# Fitting a nanobody to a DUF2513 domain-containing protein

The surface this nanobody covers lies near the C-terminus of a DUF2513 domain-containing protein from Bacillota. It consists of helices and a serine-rich connecting loop, with isoleucines and valines exposed among charged and polar side chains.

Target sequence: MKLNQDCVRDALLAIEDIGTINNRLSLSDLLNTDFCKKYDINNLGYTVSKLLEAGFINASTINSLGGKGFIIRSITWDGHQFLDNIRDKDIWDKTKSIISKVSSVSLPILSDVAKNVLLQKLGLD

Starting nanobody: QVQLQESGGGLVQPGGSLRLSCAASGSSISTNLLGWYRQAPGKQRELVAAISSGGATGYADSVKGRFTISRDNAKNTVYLQMNSLKPEDTAVYYCTALDIRTEDLYWGQGTQVTVSS

Here is the predicted structure of the unmutated complex.
């Protein structure tokens, strides 16, 4: 399953928007947001699993008879830095343009590219 | 302008190892997103591994745990260590450098890797 880049950004925006300091957010909670309602649960679940793997969110996995789920607690410091870098539409669009020239990249690579795009735009590179 | 030259390809038995090197000239690749692609006959070219300027890596599922990408910015070189090689790894391997500022993607000429008994 390919990582949907917009789903990565929208999932982080949803967690930021509906989250509090003591969250127990599920995939259903994210799907109920304006950010994530356009995604199917399998793509959103894959996105959340990769955000967890990359260390951008704190979450627990839940194994049940109905399948695998998540308890999403927070965005990590690294996750906040990444989200802040891609919040600006122009930076996000350039980051996607760059990544589109490389087939499928990991979330840590996407994050480093976004940081460099921001630094370039600020003249700090 | 970056020129890329691969080396280290060849014929190897299944289970063997090879290390590909890609030397860059013309300018530094230290800020570039570097990658290795492969193309088998009759197949689409596919990304095998990539490494960012900050050292973050990513791999195709088919090579995870067997291949390792690395970079040596002082030598202006990117490497692909290929272990536990399988016949399905047989392909021409290309290195790439993507300049984030210009969005220019540079390609090497490729090196053949053949895995057969």
């Amino acid at each position: 399953m390919k990582l949907n880049q917009d789903c990565v950004r929208d999932a982080l925006l949803a967690i930021e928007d509906i989250g509090t300091i003591n969250n127990r957010l599920s995939l259903s909670d994210l799907l109920n947001t304006d950010f994530c309602k356009k995604y199917d649960i399998n793509n959103l679940g894959y996105t959340v699993s990769k955000l967890l793997e990359a260390g951008f969110i704190n979450a627990s996995t839940i194994n049940s008879l109905g399948g695998k789920g998540f308890i999403i607690r927070s965005i990590t410091w690294d996750g906040h830095q990444f989200l802040d870098n891609i919040r600006d539409k122009d930076i996000w669009d350039k980051t996607k343009s760059i990544i589109s020239k490389v087939s499928s990249v990991s979330l840590p690579i996407l994050s480093d590219v976004a940081k460099n795009v921001l630094l370039q735009k600020l003249g700090l590179d | 302008q970056v020129q890329l030259q691969e080396s280290g390809g060849g014929l190897v038995q299944p289970g063997g190892s090879l290390r590909l090197s890609c030397a860059a000239s013309g300018s530094s690749i230290s800020t570039n997103l570097l990658g290795w692609y492969r193309q088998a006959p009759g197949k689409q070219r596919e990304l095998v591994a990539a490494i960012s300027s900050g050292g973050a890596t990513g791999y195709a599922d088919s090579v995870k745990g067997r291949f390792t990408i690395s970079r040596d910015n002082a030598k202006n070189t990117v490497y692909l260590q290929m272990n536990s090689l399988k016949p399905e790894d047989t392909a021409v391997y290309y290195c790439t450098a993507l300049d984030i500022r210009t969005e220019d993607l540079y390609w090497g000429q490729g090196t053949q890797v053949t895995v057969s008994s």

All structures and outcomes here come from a structure prediction model rather than from measurements, so real binding may differ. Numbering is sequential along each chain and follows no antibody scheme. Each step modifies the baseline, meaning the best design so far, and is compared with it. Substitutions are always in the binder.

## Step 1: L98->N

In CDR3, the binder's L98 rests against the target's I98 and K101. Replacing it with asparagine is predicted to destabilize the complex severely, and the starting design remains the baseline. The variant has no reliable binding pose. Asparagine is close to leucine in size but polar, so it probably suits these greasy side-chain surfaces poorly.

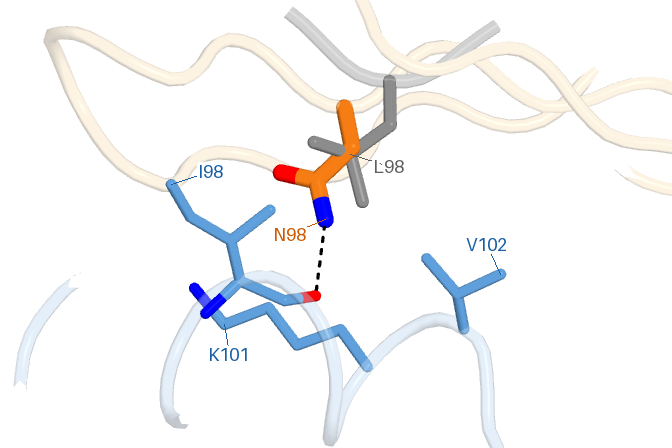
L98->N beside target I98, K101 and V102, with the old side chain in gray, the new one in orange and target residues in blue. Only one of the repeated predictions is pictured each time, with dashes for its possible hydrogen bonds; the text counts only contacts that most of the models share.

## Step 2: S52->H + T57->Q

Both positions are in CDR2: S52 hydrogen bonds to target D112, while T57 bonds through its backbone to target S106. The pair scores below the baseline and is dropped.

Q57 keeps the backbone bond. H52 touches target D112 and V113 without serine's hydrogen bond, and binder S53 loses its bond to target N116. These losses may outweigh the new links from binder A56 to target D112 and binder K64 to target E53, though neither substitution is tested alone.

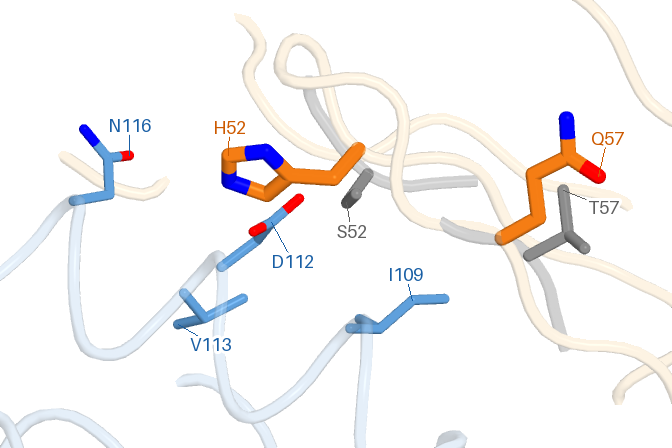
S52->H + T57->Q with target I109, D112, V113 and N116.

## Step 3: S53->G + L105->K

S53 in CDR2 hydrogen bonds to target N116, and L105 in CDR3 only grazes target K101. Together the substitutions are predicted to be neutral, so the baseline stands.

Glycine gives up the hydrogen bond, but binder K105 bonds to the backbone of target K101, which also gains a salt bridge with binder E103. The gains may offset the loss, or neither may matter much.

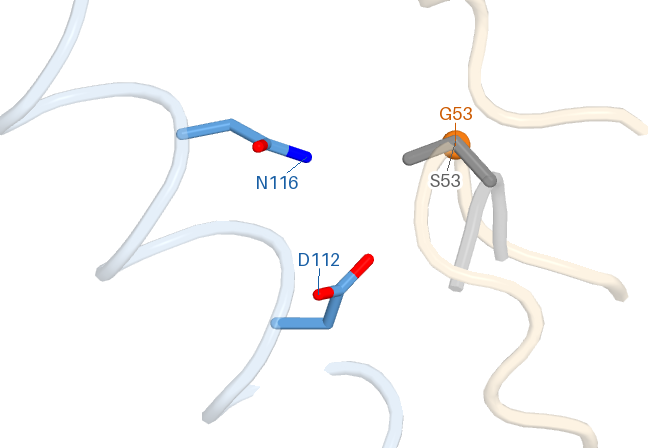
S53->G near target D112 and N116.

## Step 4: S52->L

Leucine replaces the CDR2 serine that bonds to target D112. This variant is expected to be a much weaker binder and is set aside. The model cannot place it with confidence, plausibly because leucine removes the hydroxyl and pushes nonpolar bulk against a carboxylate.

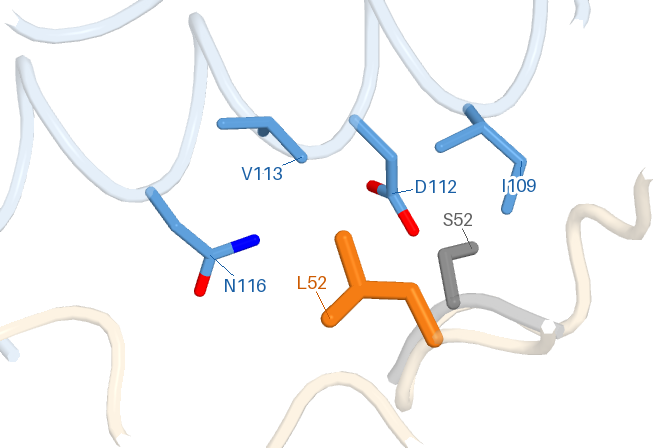
S52->L among target I109, D112, V113 and N116.

## Step 5: S52->K

The same serine becomes lysine, exchanging its hydrogen bond to target D112 for a positive charge. The result scores far below the baseline, and serine stays. No dependable pose emerges. Although the charges are complementary, lysine is probably too long for a partner that serine already reaches.

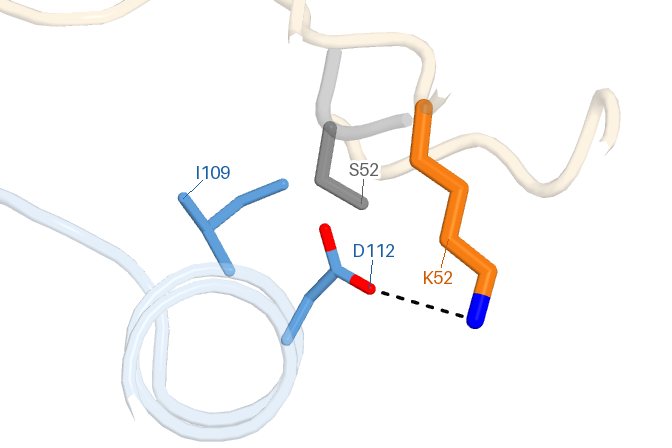
S52->K next to target I109 and D112.

## Step 6: E103->L

The binder's E103, in CDR3, hydrogen bonds to target S97 and lies against target I98 and K101. Leucine here is predicted to diminish binding and is not kept. It preserves the packing but cannot bond to S97, which suggests that glutamate's polar tip contributes as well as its stem.

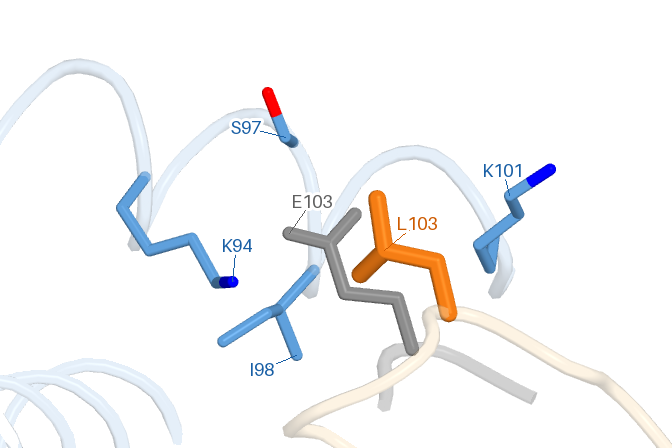
E103->L with target K94, S97, I98 and K101.

## Step 7: T31->K + G54->D

T31 in CDR1 has no consistent target contact, and G54 in CDR2 only brushes target D112. The pair is predicted to boost binding, and both substitutions enter the baseline.

Binder D54 forms a salt bridge with target K115 and lies against target D112, despite their like charges. Binder K31 makes only glancing contact with target D125. The new salt bridge is a plausible explanation, but the effects of the two substitutions cannot be separated.

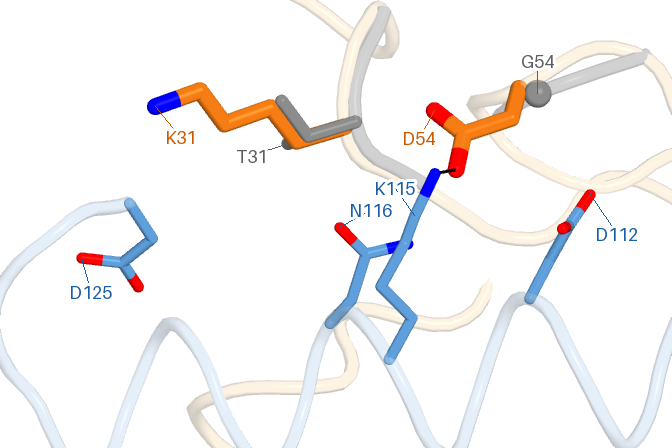
T31->K + G54->D with target D112, K115, N116 and D125.

## Step 8: S52->A

Alanine removes just the hydroxyl through which binder S52 bonds to target D112. The substitution is predicted to be deleterious, so serine is retained.

A52 sits against target I109 and D112, and neighboring S53 picks up hydrogen bonds to D112, but binder D54 loses its salt bridge with target K115. Since alanine adds no bulk, the hydroxyl itself seems useful, perhaps partly by positioning the loop.

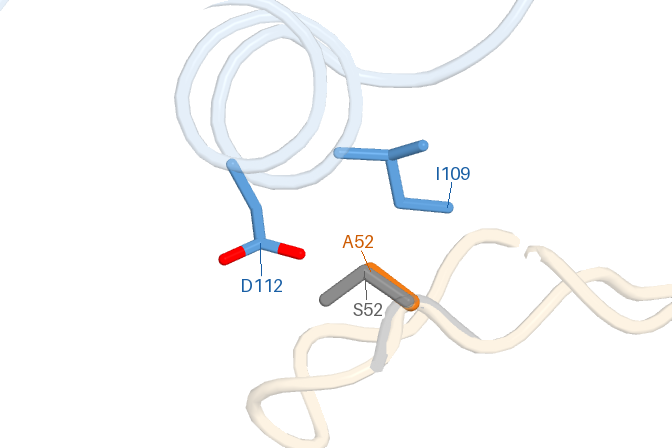
S52->A beside target I109 and D112.

## Step 9: S53->V

Valine takes the place of the CDR2 serine that bonds to target N116. The variant scores about level with the baseline and is not adopted. V53 now leans on N116, and the backbones of binder V53 and D54 both bond to target D112. These contacts may compensate for the missing hydroxyl.

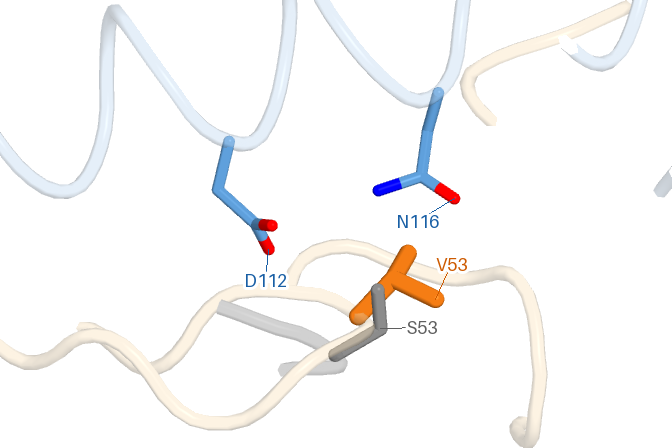
S53->V with target D112 and N116.

## Step 10: S52->R + G58->R

Two arginines enter CDR2, replacing S52, the partner of target D112, and G58, which skims target S106 and I109. This is predicted to destabilize the complex greatly, and neither is carried forward. There is no trustworthy pose to inspect. Crowding is likely, but position 52 could account for it alone, so little can be concluded about arginine at 58.

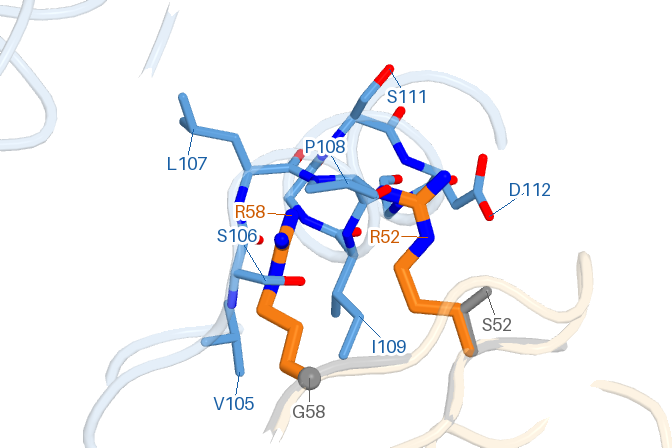
S52->R + G58->R laid onto the baseline pose, along target residues V105 to V113.

## Step 11: I100->Y

I100 in CDR3 makes a hydrophobic contact with target I98. With tyrosine there, the nanobody is expected to be a weaker binder, and isoleucine stays. The ring retains I98 and also reaches target V113 and N116, so the contacts alone do not explain the decline. Its flat shape or its hydroxyl may fit less comfortably.

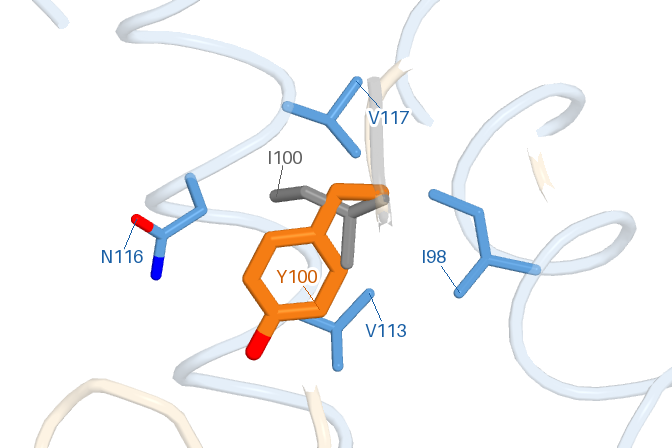
I100->Y among target I98, V113, N116 and V117.

## Step 12: I100->A

The same isoleucine, lying against target I98, is trimmed to alanine. This scores far below the baseline and is discarded. A100 still touches I98, and binder E103 gains a salt bridge with target K94. The likely cost is reduced hydrophobic burial, since a methyl group can touch the same neighbor while covering much less of it.

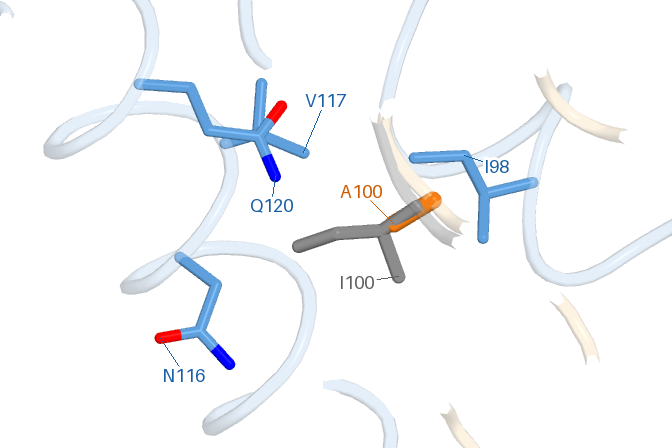
I100->A with target I98, N116, V117 and Q120.

## Step 13: S52->Y

Tyrosine replaces binder S52, moving the hydroxyl that bonds to target D112 onto the end of a ring. It is predicted to diminish binding sharply, leaving the baseline unchanged.

Y52 spreads over target D112, V113 and N116 without the original hydrogen bond, and binder S53 loses its bond to N116, as it does with histidine. New salt bridges, from binder K64 and E103 to target E53 and K94 respectively, apparently cannot make up for the disturbed CDR2 fit.

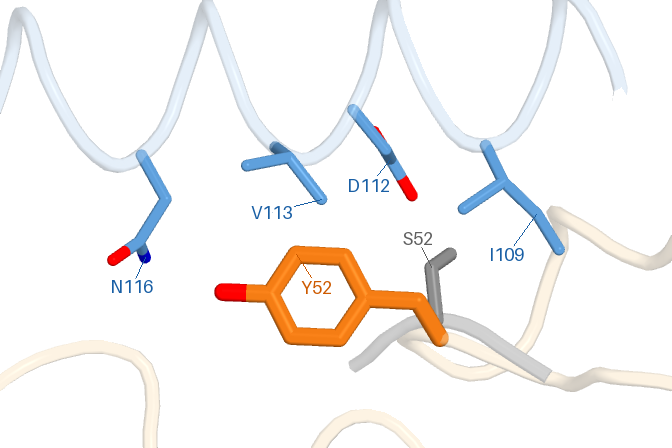
S52->Y near target I109, D112, V113 and N116.

## Step 14: D54->Y + T57->L

In CDR2, D54 bridges to target K115 and sits against target D112, while the backbone of T57 bonds to target S106. The double substitution is predicted to be neutral and is not taken up.

Y54 covers target D112, K115 and N116 and hydrogen bonds to the last, possibly compensating for the salt bridge. Binder A56 gains a backbone bond to D112, while binder R101 loses contact with target Q120. L57 preserves the bond to S106, as a main-chain interaction often allows.

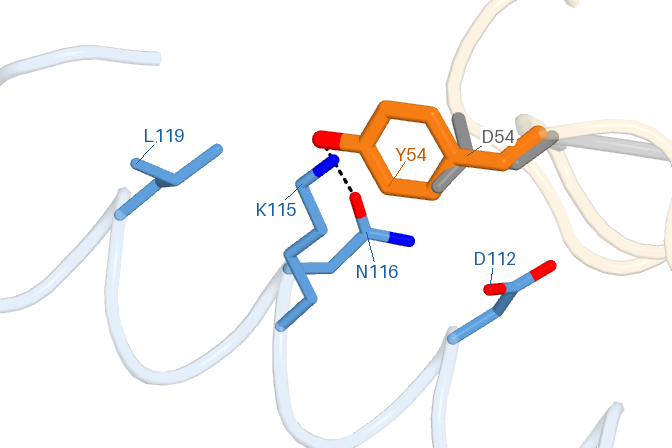
D54->Y with target D112, K115, N116 and L119.

## Step 15: G58->S

Serine adds a small side chain at CDR2 position 58, where glycine scarcely reaches target S106 and I109. The substitution is predicted to stabilize the complex and joins the baseline.

S58 nestles against target V105, S106 and I109 and hydrogen bonds to the backbone of S106. As the only change, it earns the credit, probably by filling a small gap beside the target's loop while satisfying a polar backbone group.

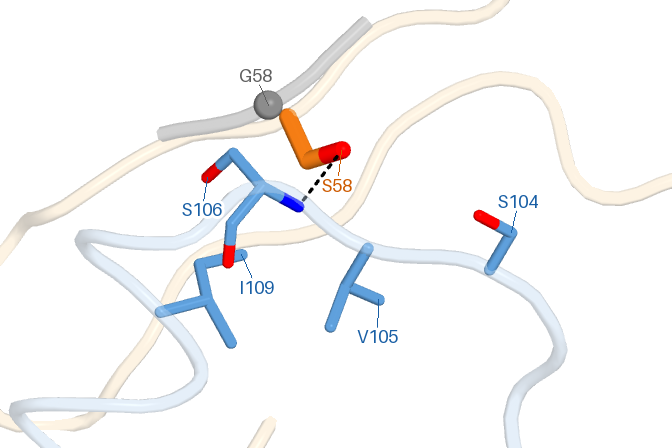
G58->S beside target S104, V105, S106 and I109.

## Step 16: L98->W

Tryptophan replaces the CDR3 leucine that contacts target I98 and K101. It is predicted to be strongly deleterious, so leucine remains.

W98 keeps both contacts and adds target V102. However, binder R101 loses a backbone bond to target K94, and binder E103 loses its hold on target S97 and I98. The large ring appears to displace the rest of CDR3. Taken with asparagine, this suggests that both size and hydrophobicity matter here.

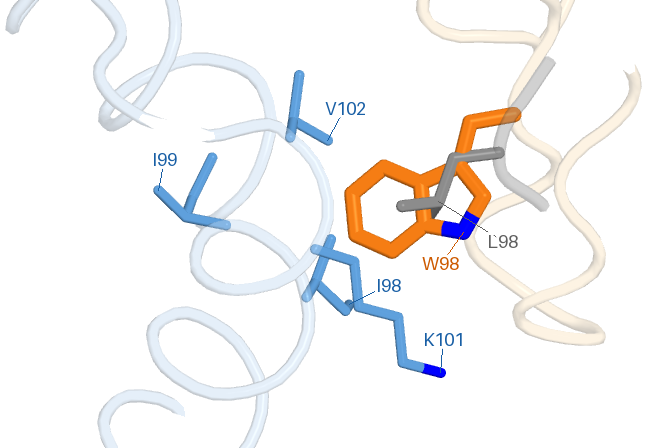
L98->W with target I98, I99, K101 and V102.

## Step 17: L33->D

L33 in CDR1, which lies against target V102 and I109, becomes aspartate. The variant is expected to be a far weaker binder and is dropped. Its placement on the target is uncertain. Burying a carboxylate against these nonpolar residues would probably strip away its water without supplying a polar partner.

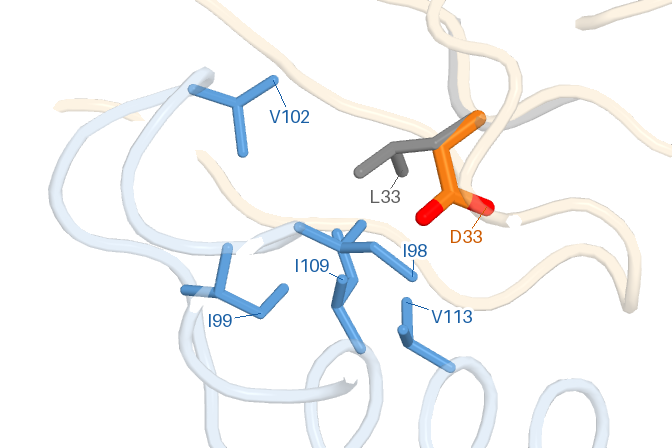
L33->D laid onto the baseline pose, with target I98, I99, V102, I109 and V113.

## Step 18: E103->D

Binder E103 now lies along target K94, I98 and K101 and hydrogen bonds to target S97. Aspartate, with the same charge but one methylene fewer, scores below the baseline and is not kept.

D103 forms a salt bridge with K94 and a backbone bond to K101, but the S97 and I98 contacts disappear, as does the backbone bond from binder R101 to target K94. Alongside the leucine result, this suggests that the position needs both reach and a polar end.

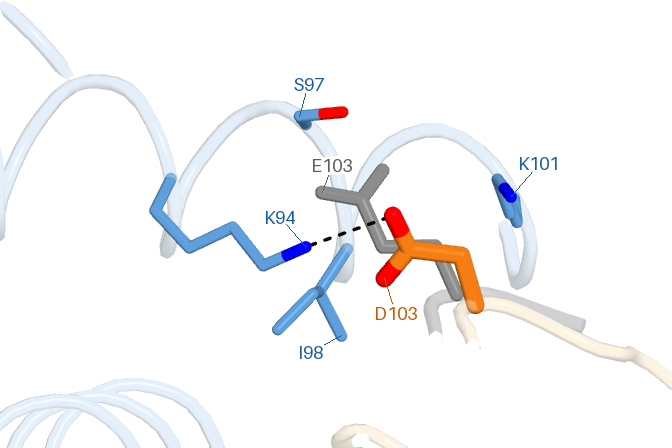
E103->D near target K94, S97, I98 and K101.

## The resulting design

The best design overall is the one from step 15, carrying T31->K + G54->D + G58->S. It scores far above the starting nanobody, and its interface is predicted with confidence.

Final nanobody: QVQLQESGGGLVQPGGSLRLSCAASGSSISKNLLGWYRQAPGKQRELVAAISSDGATSYADSVKGRFTISRDNAKNTVYLQMNSLKPEDTAVYYCTALDIRTEDLYWGQGTQVTVSS

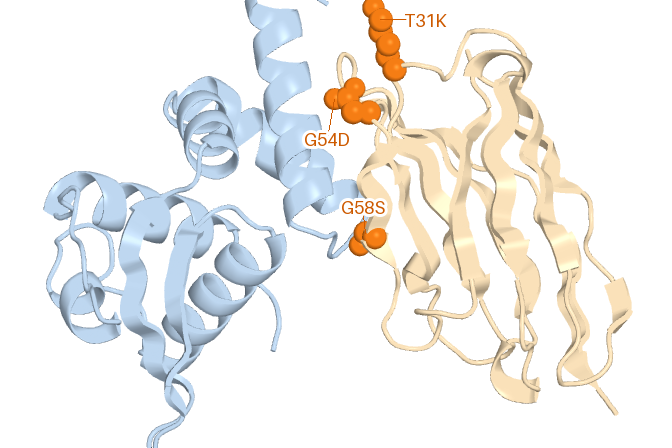
The whole final complex, with the target in pale blue, the binder in pale orange and the side chains from T31->K + G54->D + G58->S as orange spheres.

## What this target wants from a binder

The predictions favor medium-sized aliphatic side chains at binder positions 33, 98 and 100, covering the target's I98, V102 and I109. A negative charge at 33, a polar residue at 98, a truncation at 100 and aromatic rings at 98 or 100 are all disfavored. Beside this patch, binder position 103 favors glutamate, which can lie across target I98 and still bond to target S97.

In CDR2, the predictions favor small hydroxyl side chains: S52 facing target D112, and S58 facing the backbone of target S106. Position 52 is especially demanding, with every variant tried there scoring below its baseline, whether the replacement is smaller, bulkier or positively charged. Binder K31 and D54 are favored as a pair, with D54 reaching target K115.

Binder positions 53, 54, 57 and 105 appear more forgiving, although only 53 is varied alone. Extra bulk or a new salt bridge is best avoided when it costs the hydrogen bond at 52 or the close fit of CDR3, since those trades are predicted to weaken binding.